# Redesigning an antibody Fv against a bacterial molybdenum cofactor biosynthesis protein

## How the starting design sat

The target was a bacterial molybdenum cofactor biosynthesis protein, or possibly one domain of it. Every structure and every outcome below was computed; nothing was measured at the bench.

Target sequence: MKIIKLEWRRLTQGGKTCDRCSDTGWEVRRAASELRKLGWEVLLEEIPLDEESLDQSNIILINGVPIEEILPGAQKSESCCASCGEMLGAPVMCRTVQYNGTTHEAIPASMIMEAAALCKEEFSE

Starting antibody Fv, heavy then light chain: VH: EVQLVESGGGLVQPGGSLRLSCAASGFTLKVYRMHWVRQAPGKGLEWVASILPLVDRTSYADSVKGRFTISADTSKNTAYLQMNSLRAEDTAVYYCARYDYDDKGYWGQGTLVTVSS VL: DIQMTQSPSSLSASVGDRVTITCRASQSIFYSLAWYQQKPGKAPKLLIYSAKKLQSGVPSRFSGSRSGTDFTLTISSLQPEDFATYYCQQALTRPLTFGQGTKVEIK

This is the structural model for those sequences.
Amino acid sequence: MKIIKLEWRRLTQGGKTCDRCSDTGWEVRRAASELRKLGWEVLLEEIPLDEESLDQSNIILINGVPIEEILPGAQKSESCCASCGEMLGAPVMCRTVQYNGTTHEAIPASMIMEAAALCKEEFSE
Amino acid sequence: EVQLVESGGGLVQPGGSLRLSCAASGFTLKVYRMHWVRQAPGKGLEWVASILPLVDRTSYADSVKGRFTISADTSKNTAYLQMNSLRAEDTAVYYCARYDYDDKGYWGQGTLVTVSS
Amino acid sequence: DIQMTQSPSSLSASVGDRVTITCRASQSIFYSLAWYQQKPGKAPKLLIYSAKKLQSGVPSRFSGSRSGTDFTLTISSLQPEDFATYYCQQALTRPLTFGQGTKVEIK
């Protein structure tokens, strides 16, 4: 049985998050559910961030490592984020992940599951 | 407290080999990207190699590819740099560094490698 | 590879002066930039990470900012202990690359 810690960090303000983070939230929960169906033990943590940590918003970590560090050829990127801009009252660039020639504003469950599969297996206890 | 302690530097002739060690304490090395960065005397900083032990993924600067091998022993919480076919231009202080995902770097104090005939 | 172009290569300033050092990345690096201080015979010391975040124990006279691919390190009031060489460094992709350094001389 594989055991993983799945962590999702997103900007919140007044108990709300922006549209692209909300979409990622659905994908994260779907990925956790699918991994559990495959017999994995998944510890899922959803961590709210404040405005000062905008650059870390929409980060997904597996065992403490961001998925773009795990997926071969993936990297951080950015795009103009209207929903966070309205939430914060100023134009902002939000974090995206570029992978296989595609810029992902919302992180699909398939990428999360691919990254989880690439991690070295640990002994179960 | 995070600590990185490099060792294994010394004087070696061109074509020779050395193995550098980076003993880590205060954190679990397996889940961090570990790097070797070097600085030739009077020069700037040059990235050499990195490893992410969690997925056993390595990468190398073009200047050392094929000659140097980065590795990690997670049971000893130690990273290594095996340096083969050493050249005079490899003379430098070699730093071990841990990089967090927010680009925060933790560096050791370095170990000197001198390649001279 | 991402080139980091740092300027100036050296500068002279008096104690109390505002000092500005710039780095330009050859392409977008998001906030994946750090600033280091290095004194002779010492390892580089982290000042700023994620372009703007002050490392613990670093005086508040140091600050970092980003405008697109242009990054700035500012020392609001130069002190005698700030005599050093400063490097920017991108950490977005391998190879990790450094600016060529800026030597800050007091006086």

Residues are numbered sequentially along each chain. The heavy chain lay across target V65 and E69 and the end of the target chain, from C119 to E122. Heavy R33 formed a salt bridge with E69, and heavy Y101, in CDR-H3, packed on R9, I59, L61 and P66. The light chain covered a polar strip: light K53 paired with D55, light R66 and S28 met E78, and light R94 reached E69. This design was the first reference.

## CDR-H1, CDR-H2 and the light chain's first loop

The first mutant combined heavy V31P with light S32I. Heavy V31, in CDR-H1, only grazed target N63 and V65, while light S32, in CDR-L1, hydrogen-bonded to target K76. Predicted binding was much weaker, and the reference stood. Neither new residue was placed confidently. Isoleucine cannot replace serine's hydrogen bond, which may have contributed, but the proline was not tested separately.

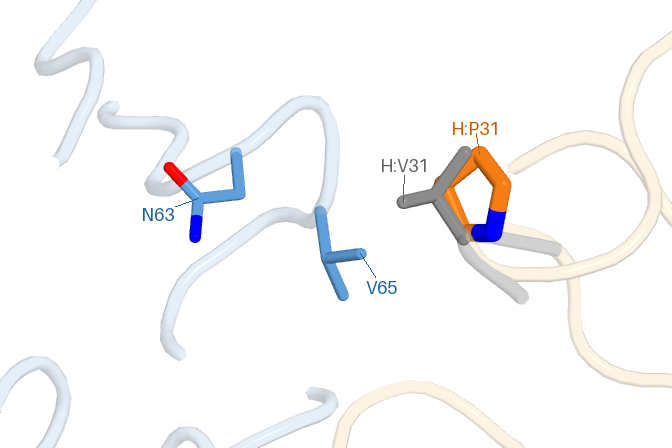
Heavy V31P near target N63 and V65, with the old side chain in gray, the new one in orange and the target in blue. These views use one predicted model apiece and draw its polar contacts as dashes; the discussion ignores those that don't recur across predictions.

Heavy V55W and light Y31N came next. Heavy V55, in CDR-H2, lightly touched target I70, L118, C119 and K120; light Y31 packed on D55. The calculation strongly disfavored the pair, so the reference was kept. No reliable contacts emerged for either substitution. Tryptophan is far larger than valine and may not have fitted there.

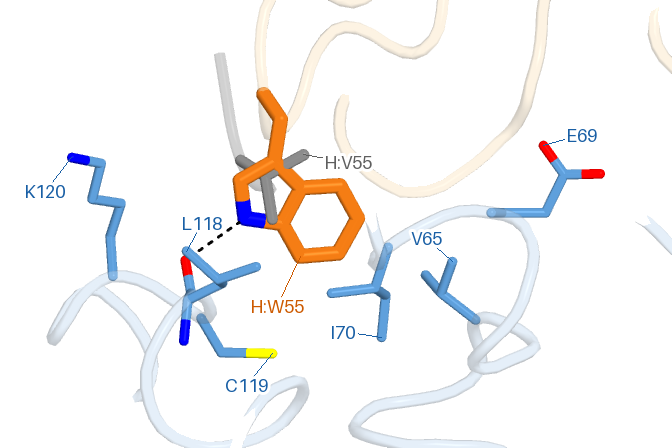
Heavy V55W beside target V65, E69, I70, L118, C119 and K120.

The next mutant carried heavy D103F and light F30L. Heavy D103, in CDR-H3, made a salt bridge with target K76, and light F30 packed on D55, E78 and R95. Predicted binding was weaker, and the reference did not change. Heavy F103 now packed on K76, and light L30 on K76, S77 and E78. Heavy V55 gained packing on L118, but light S28 lost its bond to E78, Y31 its packing on D55, and S32 its bond to K76. One likely cost was charge: phenylalanine cannot pair with a lysine as aspartate does.

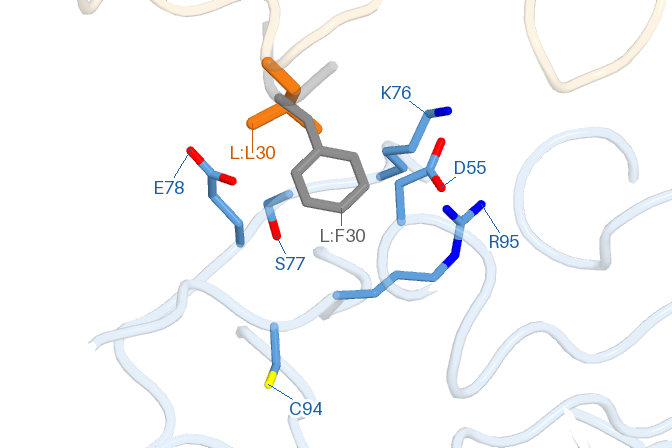
Light F30L near target D55, K76, S77, E78, C94 and R95.

Two neighbors in CDR-H2 then changed together, heavy P53Y and V55D. P53 brushed target K120, and V55 made the light contacts already described. The outcome was a large predicted loss, and the reference remained in place. The new side chains had no trustworthy placement. Aspartate's charge probably suited the greasy side chains of I70 and L118 poorly.

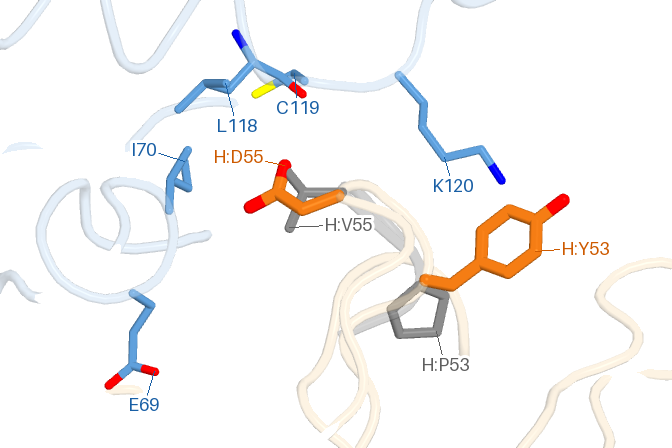
Heavy V55D and P53Y, laid onto the earlier design's pose, near target E69, I70, L118, C119 and K120.

## The heavy-chain center and the light-chain flank

Heavy L54T was paired with heavy Y101D. L54 packed on target V65 and C119 and shared a backbone-to-backbone hydrogen bond with K120; Y101 packed on R9, I59, L61 and P66 and hydrogen-bonded to R9. The calculation disfavored this mutant by a wide margin, leaving the reference as it was. Neither position could be read with confidence afterward. Aspartate lacks the aromatic ring that had covered I59, L61 and P66, a plausible part of the loss.

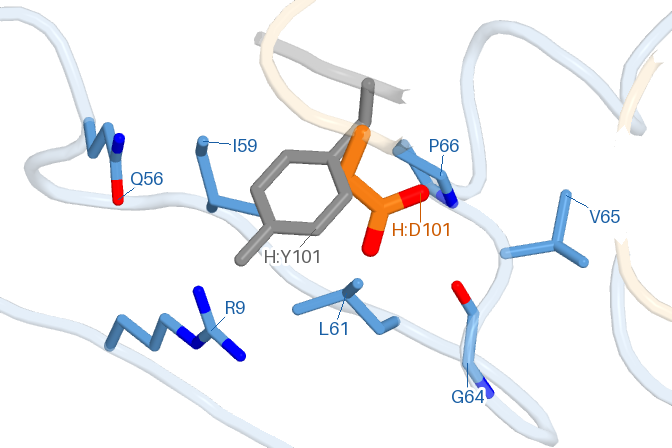
Heavy Y101D, laid onto the earlier design's pose, near target R9, Q56, I59, L61, G64, V65 and P66.

On the light chain, F30G was joined to L92Y. F30 packed on target D55, E78 and R95, while L92, in CDR-L3, packed on K76. Predicted binding fell sharply, and the reference held. The model gave no dependable contacts for either residue. Glycine has no side chain with which to replace phenylalanine's packing, though L92Y may have shared in the result.

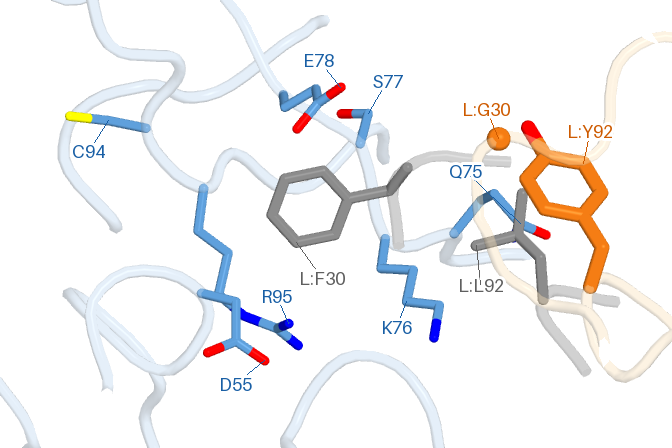
Light F30G and L92Y near target D55, Q75, K76, S77, E78, C94 and R95.

Heavy D102L and light K53R followed. Heavy D102, in CDR-H3, barely met target Q56; light K53, in CDR-L2, made a salt bridge with D55. Predicted binding was stronger, and this mutant became the new reference. Heavy L102 packed on Q56. Light R53 kept the salt bridge and added side-chain hydrogen bonds to the backbone of E52 and to S53, while heavy V55 gained packing on I70. Arginine keeps lysine's charge and can form more hydrogen bonds, which may have helped, but the two substitutions were not separated.

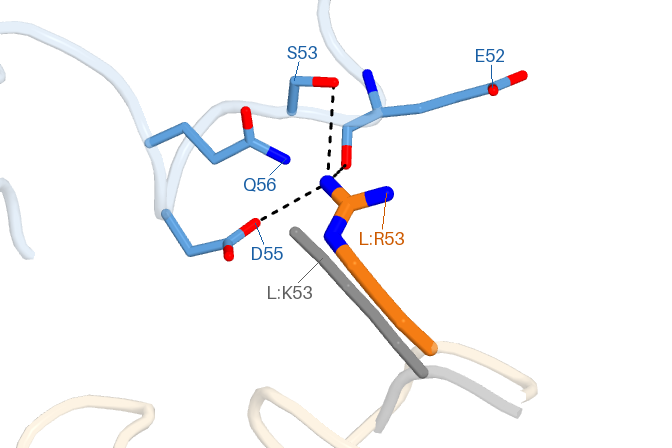
Light K53R near target E52, S53, D55 and Q56.

Against that reference, light L92Y was tried with light T93V. L92 packed on target Q75 and K76; T93 only skimmed Q75. The calculation saw essentially no difference, and the reference was retained. Y92 kept the packing, with its backbone bonding to Q75 and its side chain to the backbone of K76; V93 still skimmed Q75. Elsewhere, heavy Y101 gained a bond to R9 and light F30 packing on K76, but light S28 lost E78, light R94 lost its salt bridge with E69, and heavy D103 drew close to the like-charged E69. Gains and losses may have offset each other.

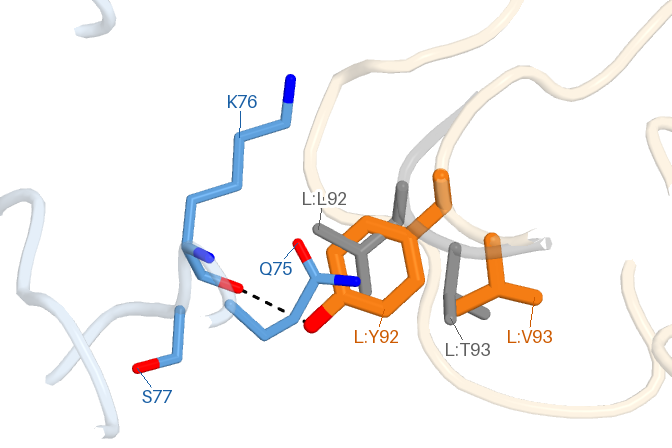
Light L92Y and T93V near target Q75, K76 and S77.

Heavy D56E and light S50K were introduced together. Heavy D56, in CDR-H2, lightly touched target K120, and light S50, in CDR-L2, lightly touched D55. The predicted loss was large, so the reference was unchanged. Heavy E56 held no steady contact, heavy V55 lost I70, and light K50 sat close to K76. Repulsion between those two lysines is a reasonable suspect.

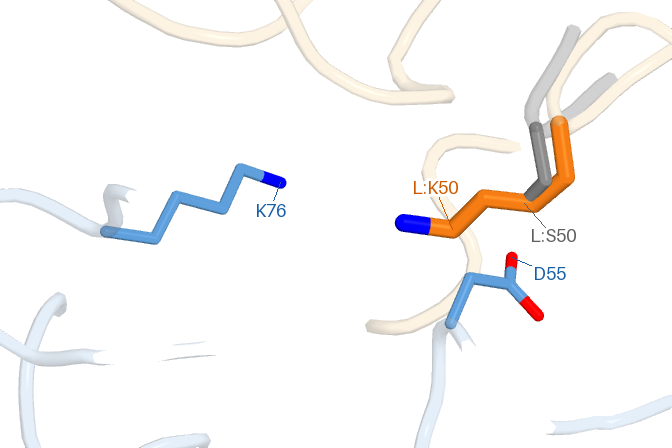
Light S50K near target D55 and K76.

## Both chains around K76 and the end of the target

Heavy L54R and R57N formed the next mutant. L54 still packed on target V65 and C119 with its backbone bonded to K120, and the side chain of R57 hydrogen-bonded to the backbone of E69 and I70. Predicted binding was much weaker; the reference survived. Neither replacement settled into a believable position. Arginine's charge was probably a poor exchange for leucine's greasy packing, although R57N may have mattered as well.

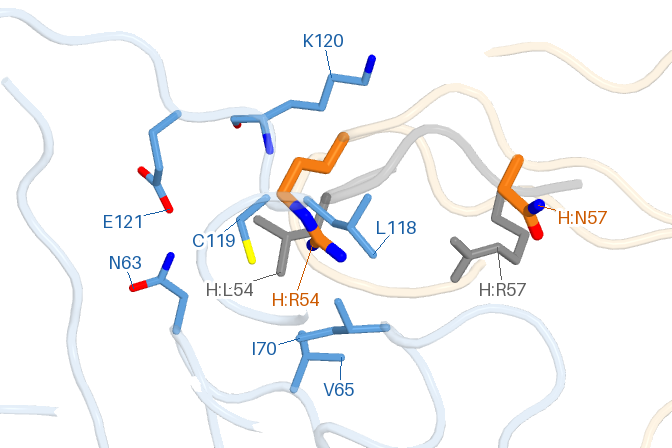
Heavy L54R and R57N, laid onto the earlier design's pose, near target N63, V65, I70, L118, C119, K120 and E121.

Light S32M was then combined with light R53D. S32 hydrogen-bonded to target K76, and R53 held D55 by a salt bridge, with hydrogen bonds to S53 and the backbone of E52. The calculation heavily disfavored the change, and the reference stayed. The new contacts could not be resolved. Aspartate at 53 would face D55 with like charge, a likely contributor.

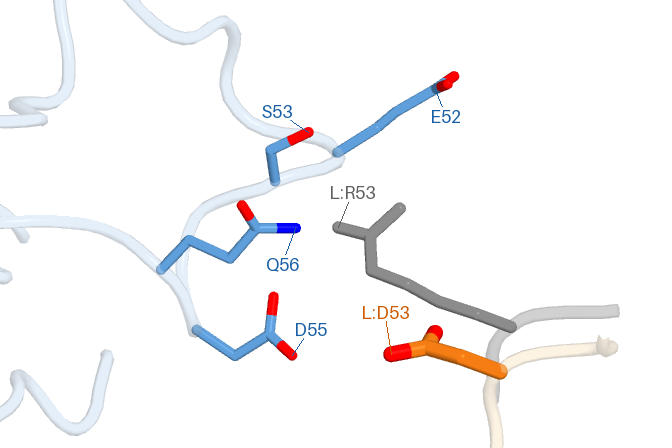
Light R53D near target E52, S53, D55 and Q56.

Heavy K30R and light F30V were made together. Heavy K30, in CDR-H1, lay loosely near target K120, E121 and E122; light F30 packed on D55, E78 and R95. This mutant was favored by the calculation and became the reference. Heavy R30 only grazed N63 and E121, and light V30 packed on S77 and E78. Light S28 lost its bond to E78, and heavy D103 again neared E69. These contacts do not explain the gain.

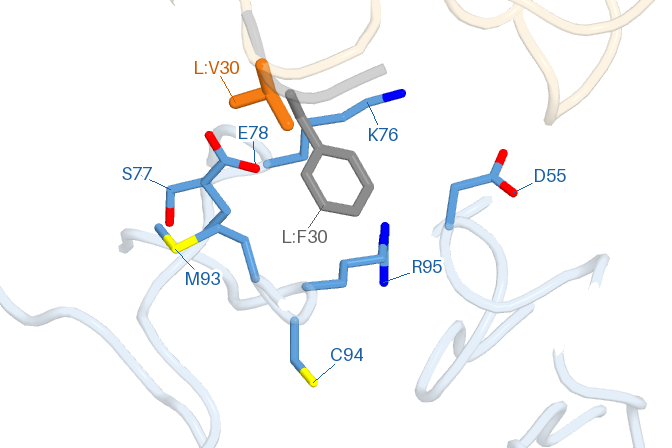
Light F30V near target D55, K76, S77, E78, M93, C94 and R95.

Heavy L52Y was tested alongside light L92I. Heavy L52, in CDR-H2, packed on target V65 and E69; light L92 packed on Q75 and K76. Predicted binding dropped steeply, and the reference was not replaced. Neither side chain was confidently located. Tyrosine is bulkier than leucine and may have crowded the site, but L92I could also have contributed.

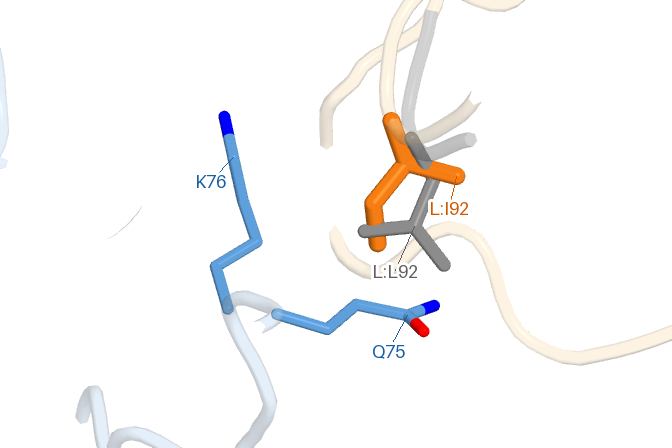
Light L92I near target Q75 and K76.

Heavy L52M was joined to heavy D56E. L52 made the same contacts, and D56 now packed on target K120. The pair was disfavored, though less drastically, and the reference persisted. M52 kept V65 but not E69, E56 still packed on K120, and heavy R57 gained packing on P72. The lost packing on E69 may have counted.

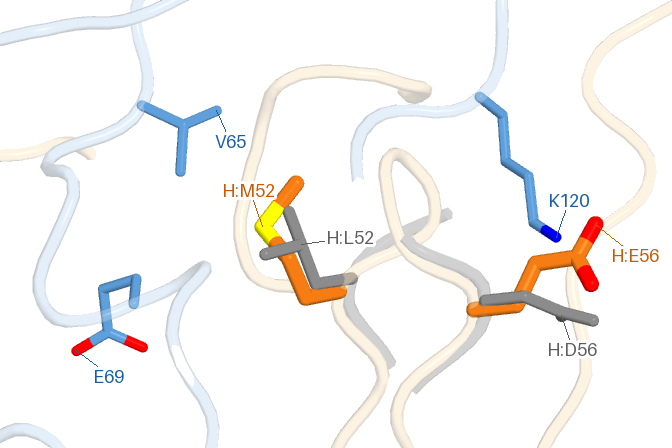
Heavy L52M and D56E near target V65, E69 and K120.

Heavy L52F came with light S32F. L52 packed on target V65 and E69, and S32 hydrogen-bonded to K76. Predicted binding was far weaker, and the reference continued. Both phenylalanines lacked a reliable placement. At light 32, phenylalanine cannot supply serine's hydrogen bond, which may be part of the answer.

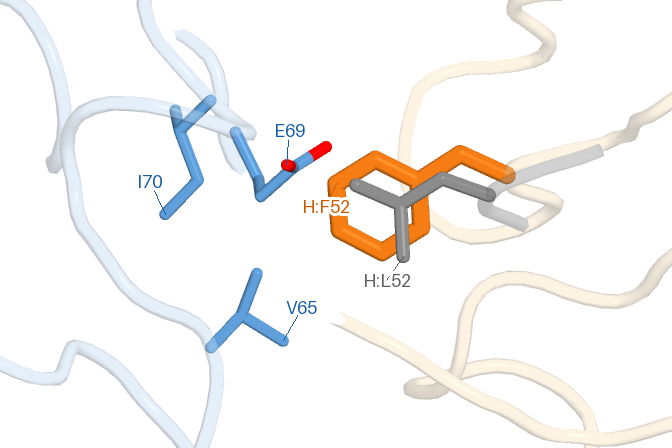
Heavy L52F, laid onto the earlier design's pose, near target V65, E69 and I70.

Heavy V31N and light L92Q were paired. Heavy V31 grazed target N63 and V65, and light L92 packed on Q75 and K76. Predicted binding was stronger, and the mutant became the reference. Heavy N31 touched the same residues just as lightly. Light Q92 hydrogen-bonded to both the backbone and side chain of K76, and light V30 gained packing on K76. Glutamine can form hydrogen bonds that leucine cannot, a plausible source of the gain.

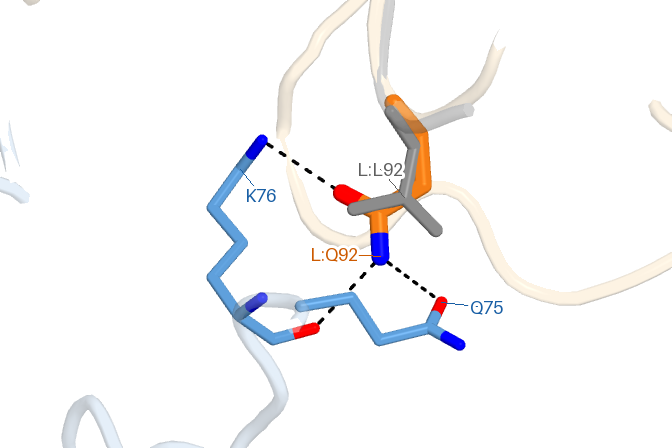
Light L92Q near target Q75 and K76.

## The final complex

That last reference was the overall best, with far stronger predicted binding than the starting design. It carried heavy K30R, V31N and D102L, and light F30V, K53R and L92Q.

Final sequence, heavy then light chain: VH: EVQLVESGGGLVQPGGSLRLSCAASGFTLRNYRMHWVRQAPGKGLEWVASILPLVDRTSYADSVKGRFTISADTSKNTAYLQMNSLRAEDTAVYYCARYDYLDKGYWGQGTLVTVSS VL: DIQMTQSPSSLSASVGDRVTITCRASQSIVYSLAWYQQKPGKAPKLLIYSAKRLQSGVPSRFSGSRSGTDFTLTISSLQPEDFATYYCQQAQTRPLTFGQGTKVEIK

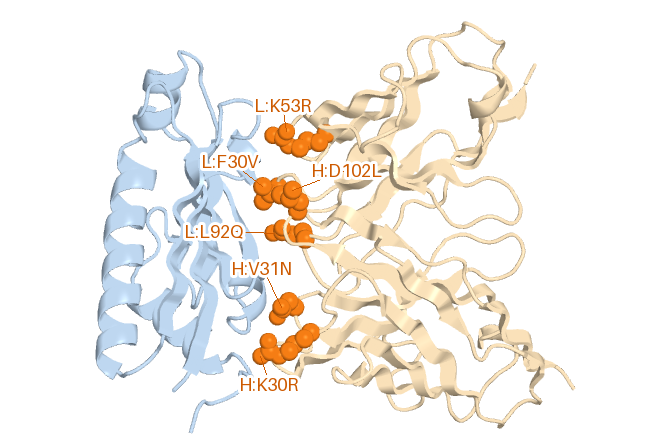
The whole final complex, with the target in pale blue, the binder in pale orange and the changed side chains as orange spheres.

## What this target wants from a binder

The predictions favor a greasy heavy-chain center: leucine at 52 and 54 and valine at 55, against V65, I70, L118 and C119. Every replacement tried there lost, though always with a partner. Heavy Y101 suits the patch of R9, I59, L61 and P66, and aspartate there is best avoided. Heavy R33 and R57 serve E69 and its surroundings; R33 was never varied, and R57N failed only alongside L54R.

K76 favors polar or acidic partners: heavy D103, light S32 and light Q92. Greasy replacements at light 32 all lost, again in pairs, and a lysine at light 50 risks repulsion. D55 favors a positive charge at light 53, with arginine the predicted choice and aspartate one to avoid. Valine at light 30 was part of a favored pair, whereas leucine and glycine belonged to losing ones, so that preference remains tentative. So does keeping aspartate at heavy 56, where glutamate lost in two different pairs.